Researcher: The target is a DUF86 domain-containing protein: MYFIDRSKITETIQYMNSLLEFYEAQQQWTSIGDKLALERVGANIIEAIIDVGNSMIDGFIMRDPGSYDDIIDILVDEKVITKEMDLPLKKVIALRKMLVREFMKVDQQAVVNALDENIESLKAFGPKVEHYLVHELGPVSAFIPEIKDGN

The starting minibinder is: DELLRRLIRLYHEERDRKYGADDDDEERRMRRRSKQNEPNSPLYAFRQFLRKLMYLHYYYNVIVPNQ

Modeller: All structures and binding outcomes here are predictions from a modelled interface, not measurements.

Researcher: The first round tries Glu26Gly in the binder's second helix. How does it fare?

Modeller: It is computed to be about neutral, so the starting design remains the incumbent. Glutamate rests against the target's Tyr68, while glycine hardly reaches it, which suggests this contact contributes little.

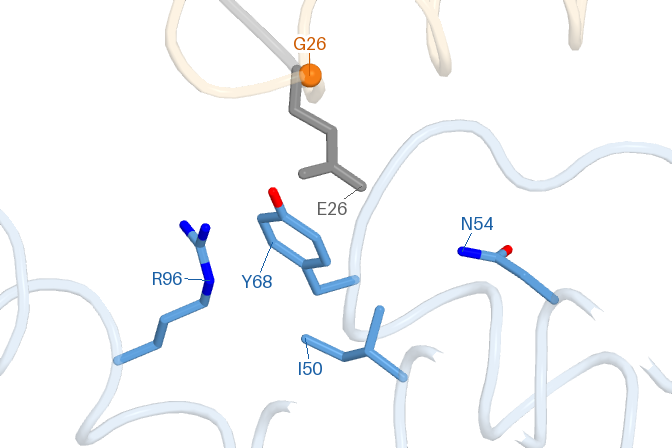
Glu26Gly, with the old side chain in gray, the new residue in orange, and target Ile50, Asn54, Tyr68 and Arg96 in blue. Each close-up shows one of several predicted models, with close polar atoms joined by dashes; the text goes by what most predictions agree on, which may be fewer bonds.

Researcher: What about Gln36Thr, further along that helix?

Modeller: The calculation favors it, and it becomes the incumbent. Both side chains hydrogen-bond to target Asp64, but with threonine the binder shifts. Its Tyr11 gains a hydrogen bond to Asp64, and its Asp25 and Glu26 form salt bridges with target Arg101 and Arg96, while some packing on target Ile61 and Asp64 is lost. The shorter side chain may allow a better overall seating.

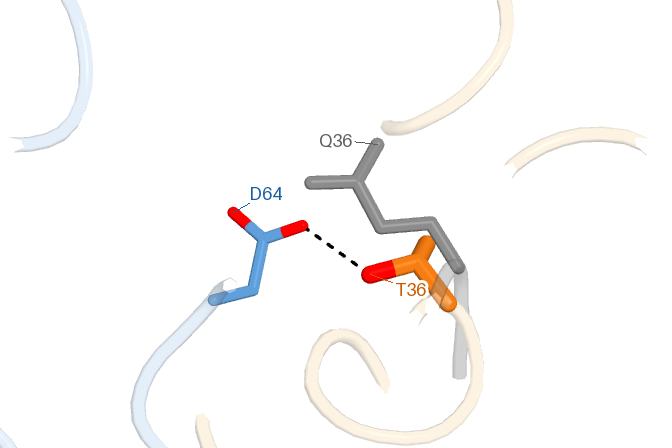
Gln36Thr beside target Asp64.

Researcher: And His12Phe, in the first helix?

Modeller: It is computed to be favorable and is carried forward. Histidine lies against target Asp58 alone, whereas phenylalanine also reaches Tyr2 and Ala142. Binder Arg5 and Ile8 gain contacts along the target's Pro139 to Ser141 loop. The larger, nonpolar ring probably fills this site better.

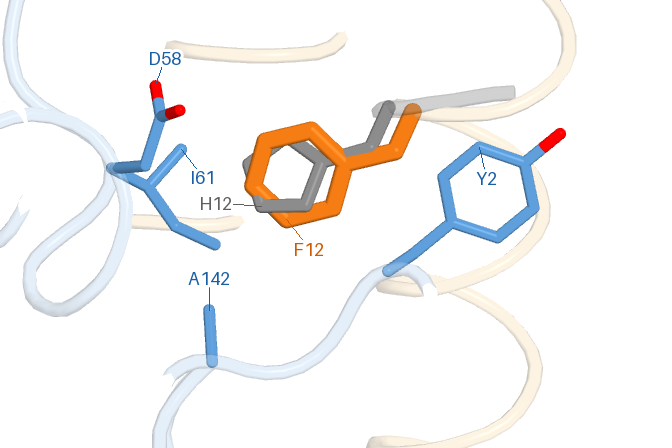
His12Phe with target Tyr2, Asp58, Ile61 and Ala142, the old binder overlaid on the new pose.

Researcher: What does Arg9Gln do in the same helix?

Modeller: The calculation is essentially indifferent, and the incumbent stays. Either side chain leans on target Phe3, so that contact seems not to need a positive charge.

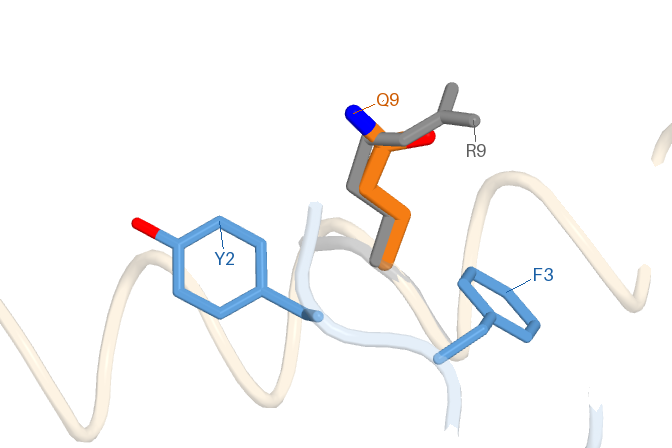
Arg9Gln near target Tyr2 and Phe3.

Researcher: Suppose Arg9Gln comes with Ser41Asp, in a binder loop?

Modeller: The pair is favored by the calculation, and both enter the incumbent. Gln9 still meets target Phe3, and neither serine nor aspartate at binder position 41 touches the target consistently. Since Arg9Gln alone is neutral, Asp41 or the combination appears responsible, but the contacts don't show why.

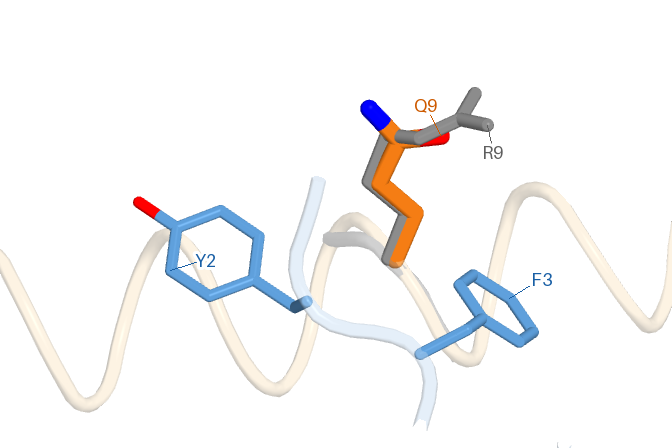
Arg9Gln, one of the paired substitutions, with target Tyr2 and Phe3.

Researcher: How about Arg47Ser, in the third helix?

Modeller: That is strongly disfavored and is dropped. Arginine lies along target Ile61 and Arg63 and forms a salt bridge with Asp64. Serine only grazes Ile61, and presumably lacks both the reach and the charge for this loop.

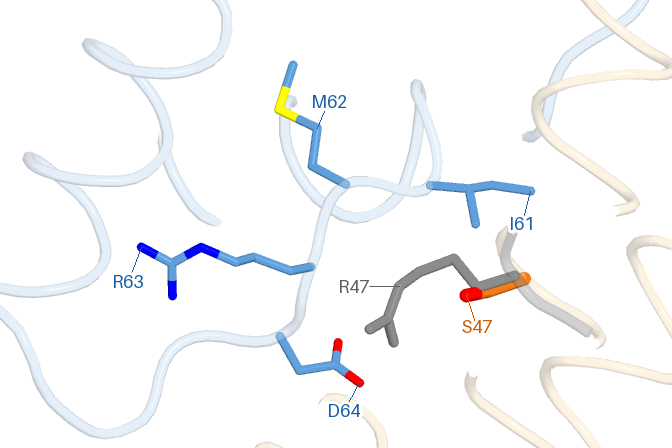
Arg47Ser facing target Ile61, Met62, Arg63 and Asp64.

Researcher: What happens with Thr36Gln, restoring the starting residue?

Modeller: It is computed to be highly unfavorable, so Thr36 stays. Glutamine still hydrogen-bonds to target Asp64, but binder Arg47 loses its salt bridge there and picks up contact with target Met62. The longer side chain may disturb how its neighbors gather around the aspartate.

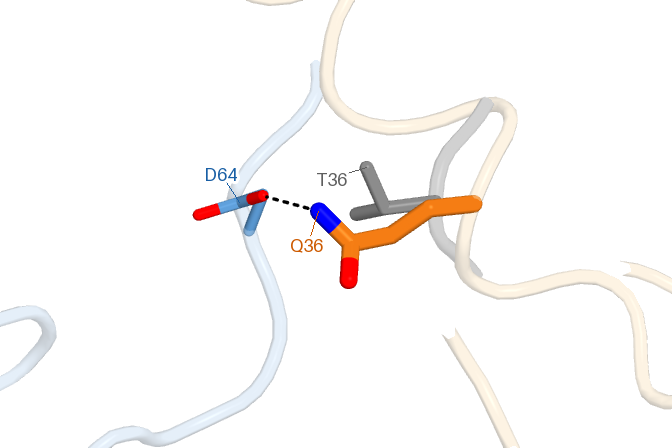
Thr36Gln beside target Asp64.

Researcher: What about Phe12Asn in the first helix together with Arg33His in the second?

Modeller: The calculation heavily disfavors the pair, and neither is kept. Asparagine gives up the ring's contacts with target Tyr2, Asp58 and Ala142, while histidine retains little of arginine's packing on target Asp64. The binder shifts, and its first helix loses contacts with target Val140 and Ser141. Either substitution could account for the cost.

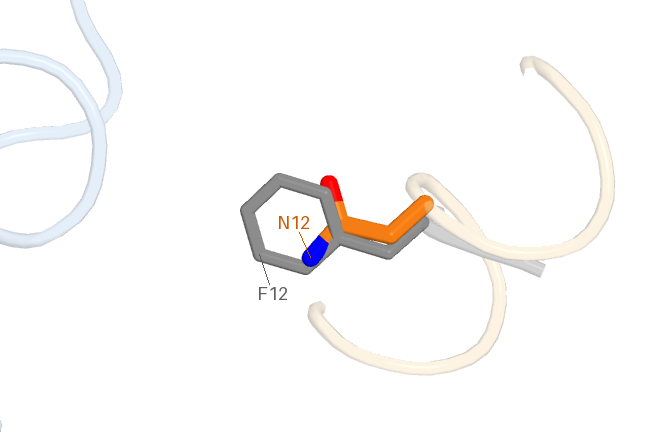
Phe12Asn, with the old binder overlaid on the new pose and no target residue near enough to draw.

Researcher: And Asp1Trp at the binder's N-terminus, with Arg51Met in the third helix?

Modeller: Together they are computed to be very unfavorable, and the incumbent stands. Tryptophan loses aspartate's contact with target Val140. Methionine preserves packing on target Ile61 but cannot reproduce arginine's hydrogen bonds to the Phe60 and Ile61 backbone or its salt bridge with Glu78. Binder Leu4 and Ile8 also lose contacts, so both regions may contribute.

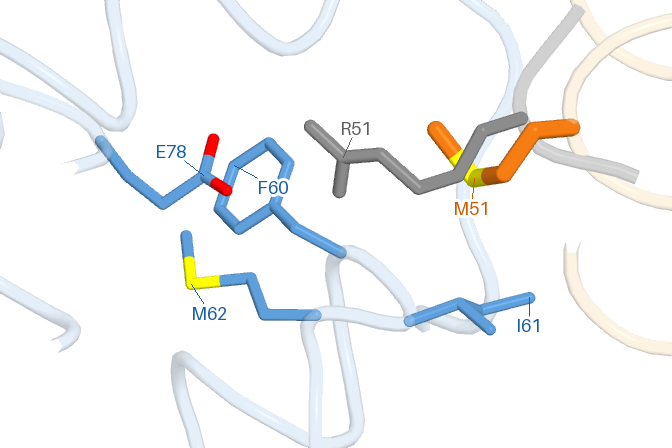
Arg51Met with target Phe60, Ile61, Met62 and Glu78.

Researcher: How does Arg51Asp fare alongside Arg31Asn in the second helix?

Modeller: This pair is disfavored and set aside. Binder residue 31 only brushes target Gly66 in either form. Asp51 loses all of arginine's steady contacts and puts a negative charge where target Glu78 had a positive partner. That is a plausible cause, though it isn't isolated. Binder Glu27 gains contacts with target Ser67 and Tyr68, apparently without making up the difference.

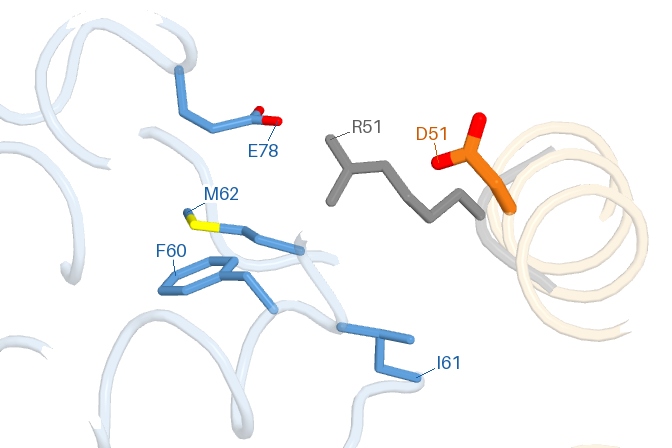
Arg51Asp with target Phe60, Ile61, Met62 and Glu78.

Researcher: What does the calculation make of Arg47His?

Modeller: It disfavors it by a wide margin, so arginine remains. Histidine hydrogen-bonds to the backbone of target Ile61 and Met62 and still touches Arg63, but the Asp64 salt bridge disappears. Binder Arg51 also loses its bond to target Phe60. Taken with serine, this suggests the position needs a long, positively charged side chain.

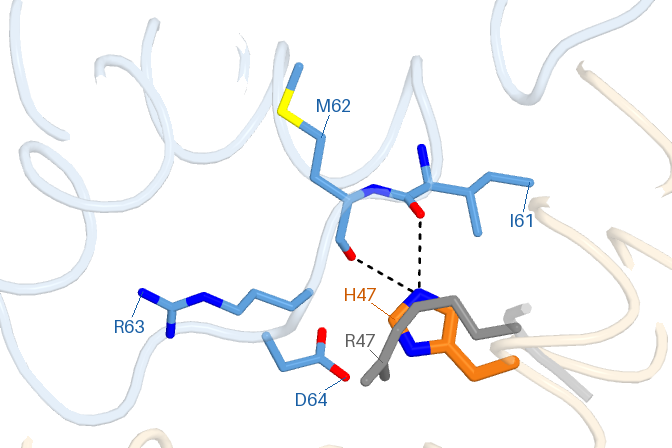
Arg47His facing target Ile61, Met62, Arg63 and Asp64.

Researcher: And Met30Asn, in the second helix?

Modeller: It is computed to be strongly unfavorable and is not adopted. Methionine stretches across target Pro65, Gly66, Ser67 and Tyr68, whereas asparagine reaches only Pro65. Binder Glu26 loses its hydrogen bond to Tyr68 as well. A short polar amide probably cannot cover this surface as a flexible, nonpolar chain does.

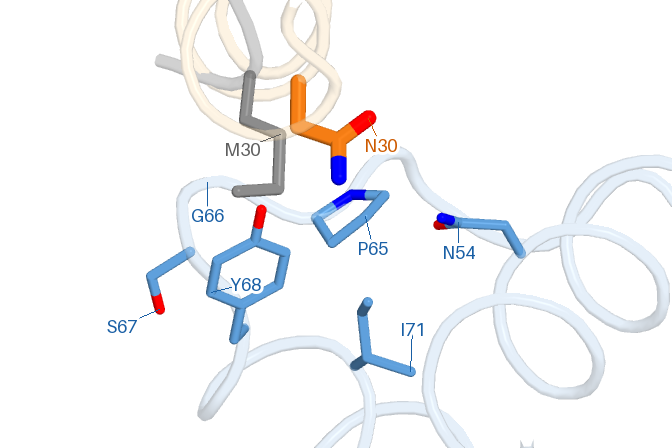
Met30Asn with target Asn54, Pro65 through Tyr68, and Ile71.

Researcher: What about Glu26Met, one helical turn away?

Modeller: The computed result is roughly unchanged, and the incumbent keeps glutamate. Methionine still lies against target Tyr68 but gives up the hydrogen bond to it and the salt bridge with target Arg96. Those polar contacts may barely repay the cost of drawing a charge away from water.

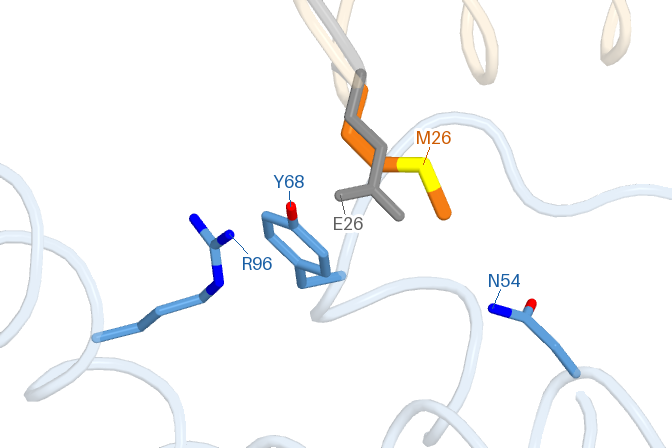
Glu26Met near target Asn54, Tyr68 and Arg96.

Researcher: How does the reversion Phe12His come out?

Modeller: It is sharply disfavored, so Phe12 is retained. Histidine keeps target Asp58 but loses Tyr2 and Ala142. The pose changes, and binder Asp1, Leu4 and Ile8 lose contacts with target Val140 and Ser141. This round isolates position 12, and suggests that the phenyl ring helps seat the whole first helix.

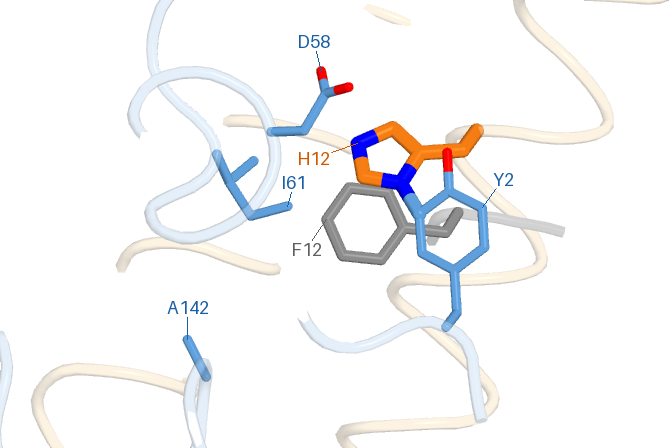
Phe12His with target Tyr2, Asp58, Ile61 and Ala142, the old binder overlaid on the new pose.

Researcher: What of Leu50Tyr, in the third helix?

Modeller: The calculation finds it very unfavorable, and leucine stays. Leucine scarcely meets target Ile61, while tyrosine presses against it and hydrogen-bonds to the backbone of target Val140. However, binder Asn37, Met54 and His57 lose their packing on target Arg63, Ile61 and Val140, respectively. The bulky ring seems to gain its contacts at the expense of others.

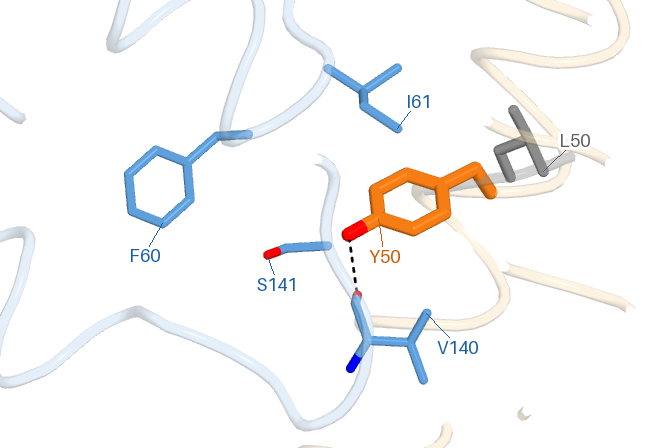
Leu50Tyr among target Phe60, Ile61, Val140 and Ser141.

Researcher: And Arg5Phe, in the first helix?

Modeller: That is computed to be unfavorable and is left out. Arginine hydrogen-bonds to the backbone of target Pro139 and rests on Val140. Phenylalanine instead meets target Phe3, which loses its contact with binder Ile8. Trading a backbone bond for aromatic packing appears to be a poor exchange here.

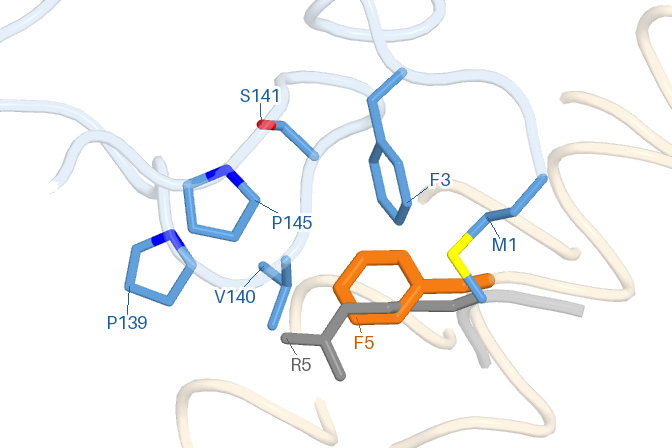
Arg5Phe with nearby target residues, including Phe3, Pro139 and Val140.

Researcher: How does Asn37Tyr fare in the second helix?

Modeller: It is strongly disfavored by the calculation, and the incumbent holds. Both residues touch target Arg63, but tyrosine loses asparagine's hydrogen bond to the backbone of target Asp64, and binder Arg47 loses its salt bridge to that residue. A compact amide probably fits this polar cluster better than a large ring.

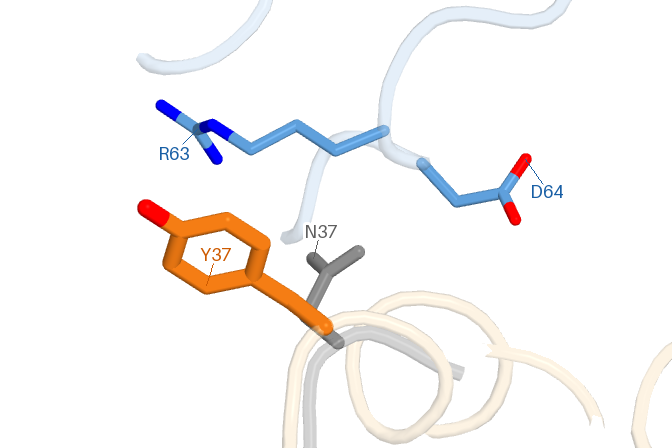
Asn37Tyr beside target Arg63 and Asp64.

Researcher: Which design is best overall?

Modeller: The incumbent carrying Arg9Gln, His12Phe, Gln36Thr and Ser41Asp is computed to be far more favorable than the start, and its interface is predicted with confidence. Its sequence is: DELLRRLIQLYFEERDRKYGADDDDEERRMRRRSKTNEPNDPLYAFRQFLRKLMYLHYYYNVIVPNQ

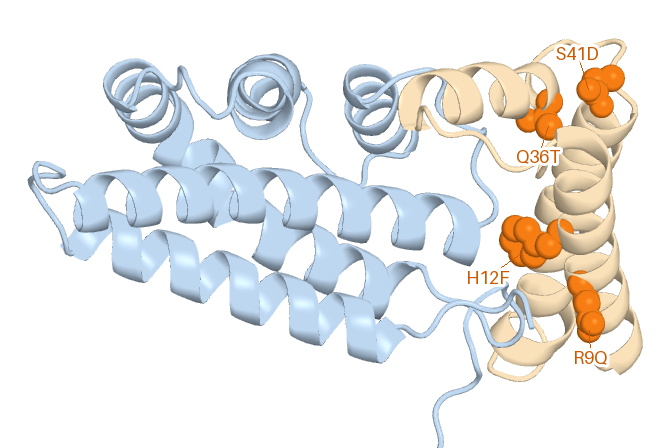
The final complex, with the target in pale blue, the binder in pale orange, and side chains that differ from the start as orange spheres.

Researcher: So what does this target want from a binder?

Modeller: The predictions favor a close polar fit around the target's Ile61 to Asp64 loop. On the binder, that means a short hydrogen-bonding threonine at 36, a compact asparagine at 37 and an arginine at 47 paired with Asp64. Every round that loses this salt bridge is strongly disfavored. Arginine at 51, reaching the target's backbone and Glu78, also looks valuable, though that evidence comes only from paired substitutions.

On either side, they favor nonpolar coverage: phenylalanine at 12 against target Tyr2, Asp58 and Ala142, and methionine at 30 across target Pro65 to Tyr68. Arginine at 5 adds a link to the target's Pro139 backbone. Binder positions 9 and 26 tolerate the substitutions tried, and Asp41 is favored alongside Gln9 for no evident reason.

The predictions argue against smaller polar residues at 12 or 30, glutamine at 36, losing the charge at 47, and bulky aromatic rings at 5, 37 or 50, even when a new side chain makes contacts of its own.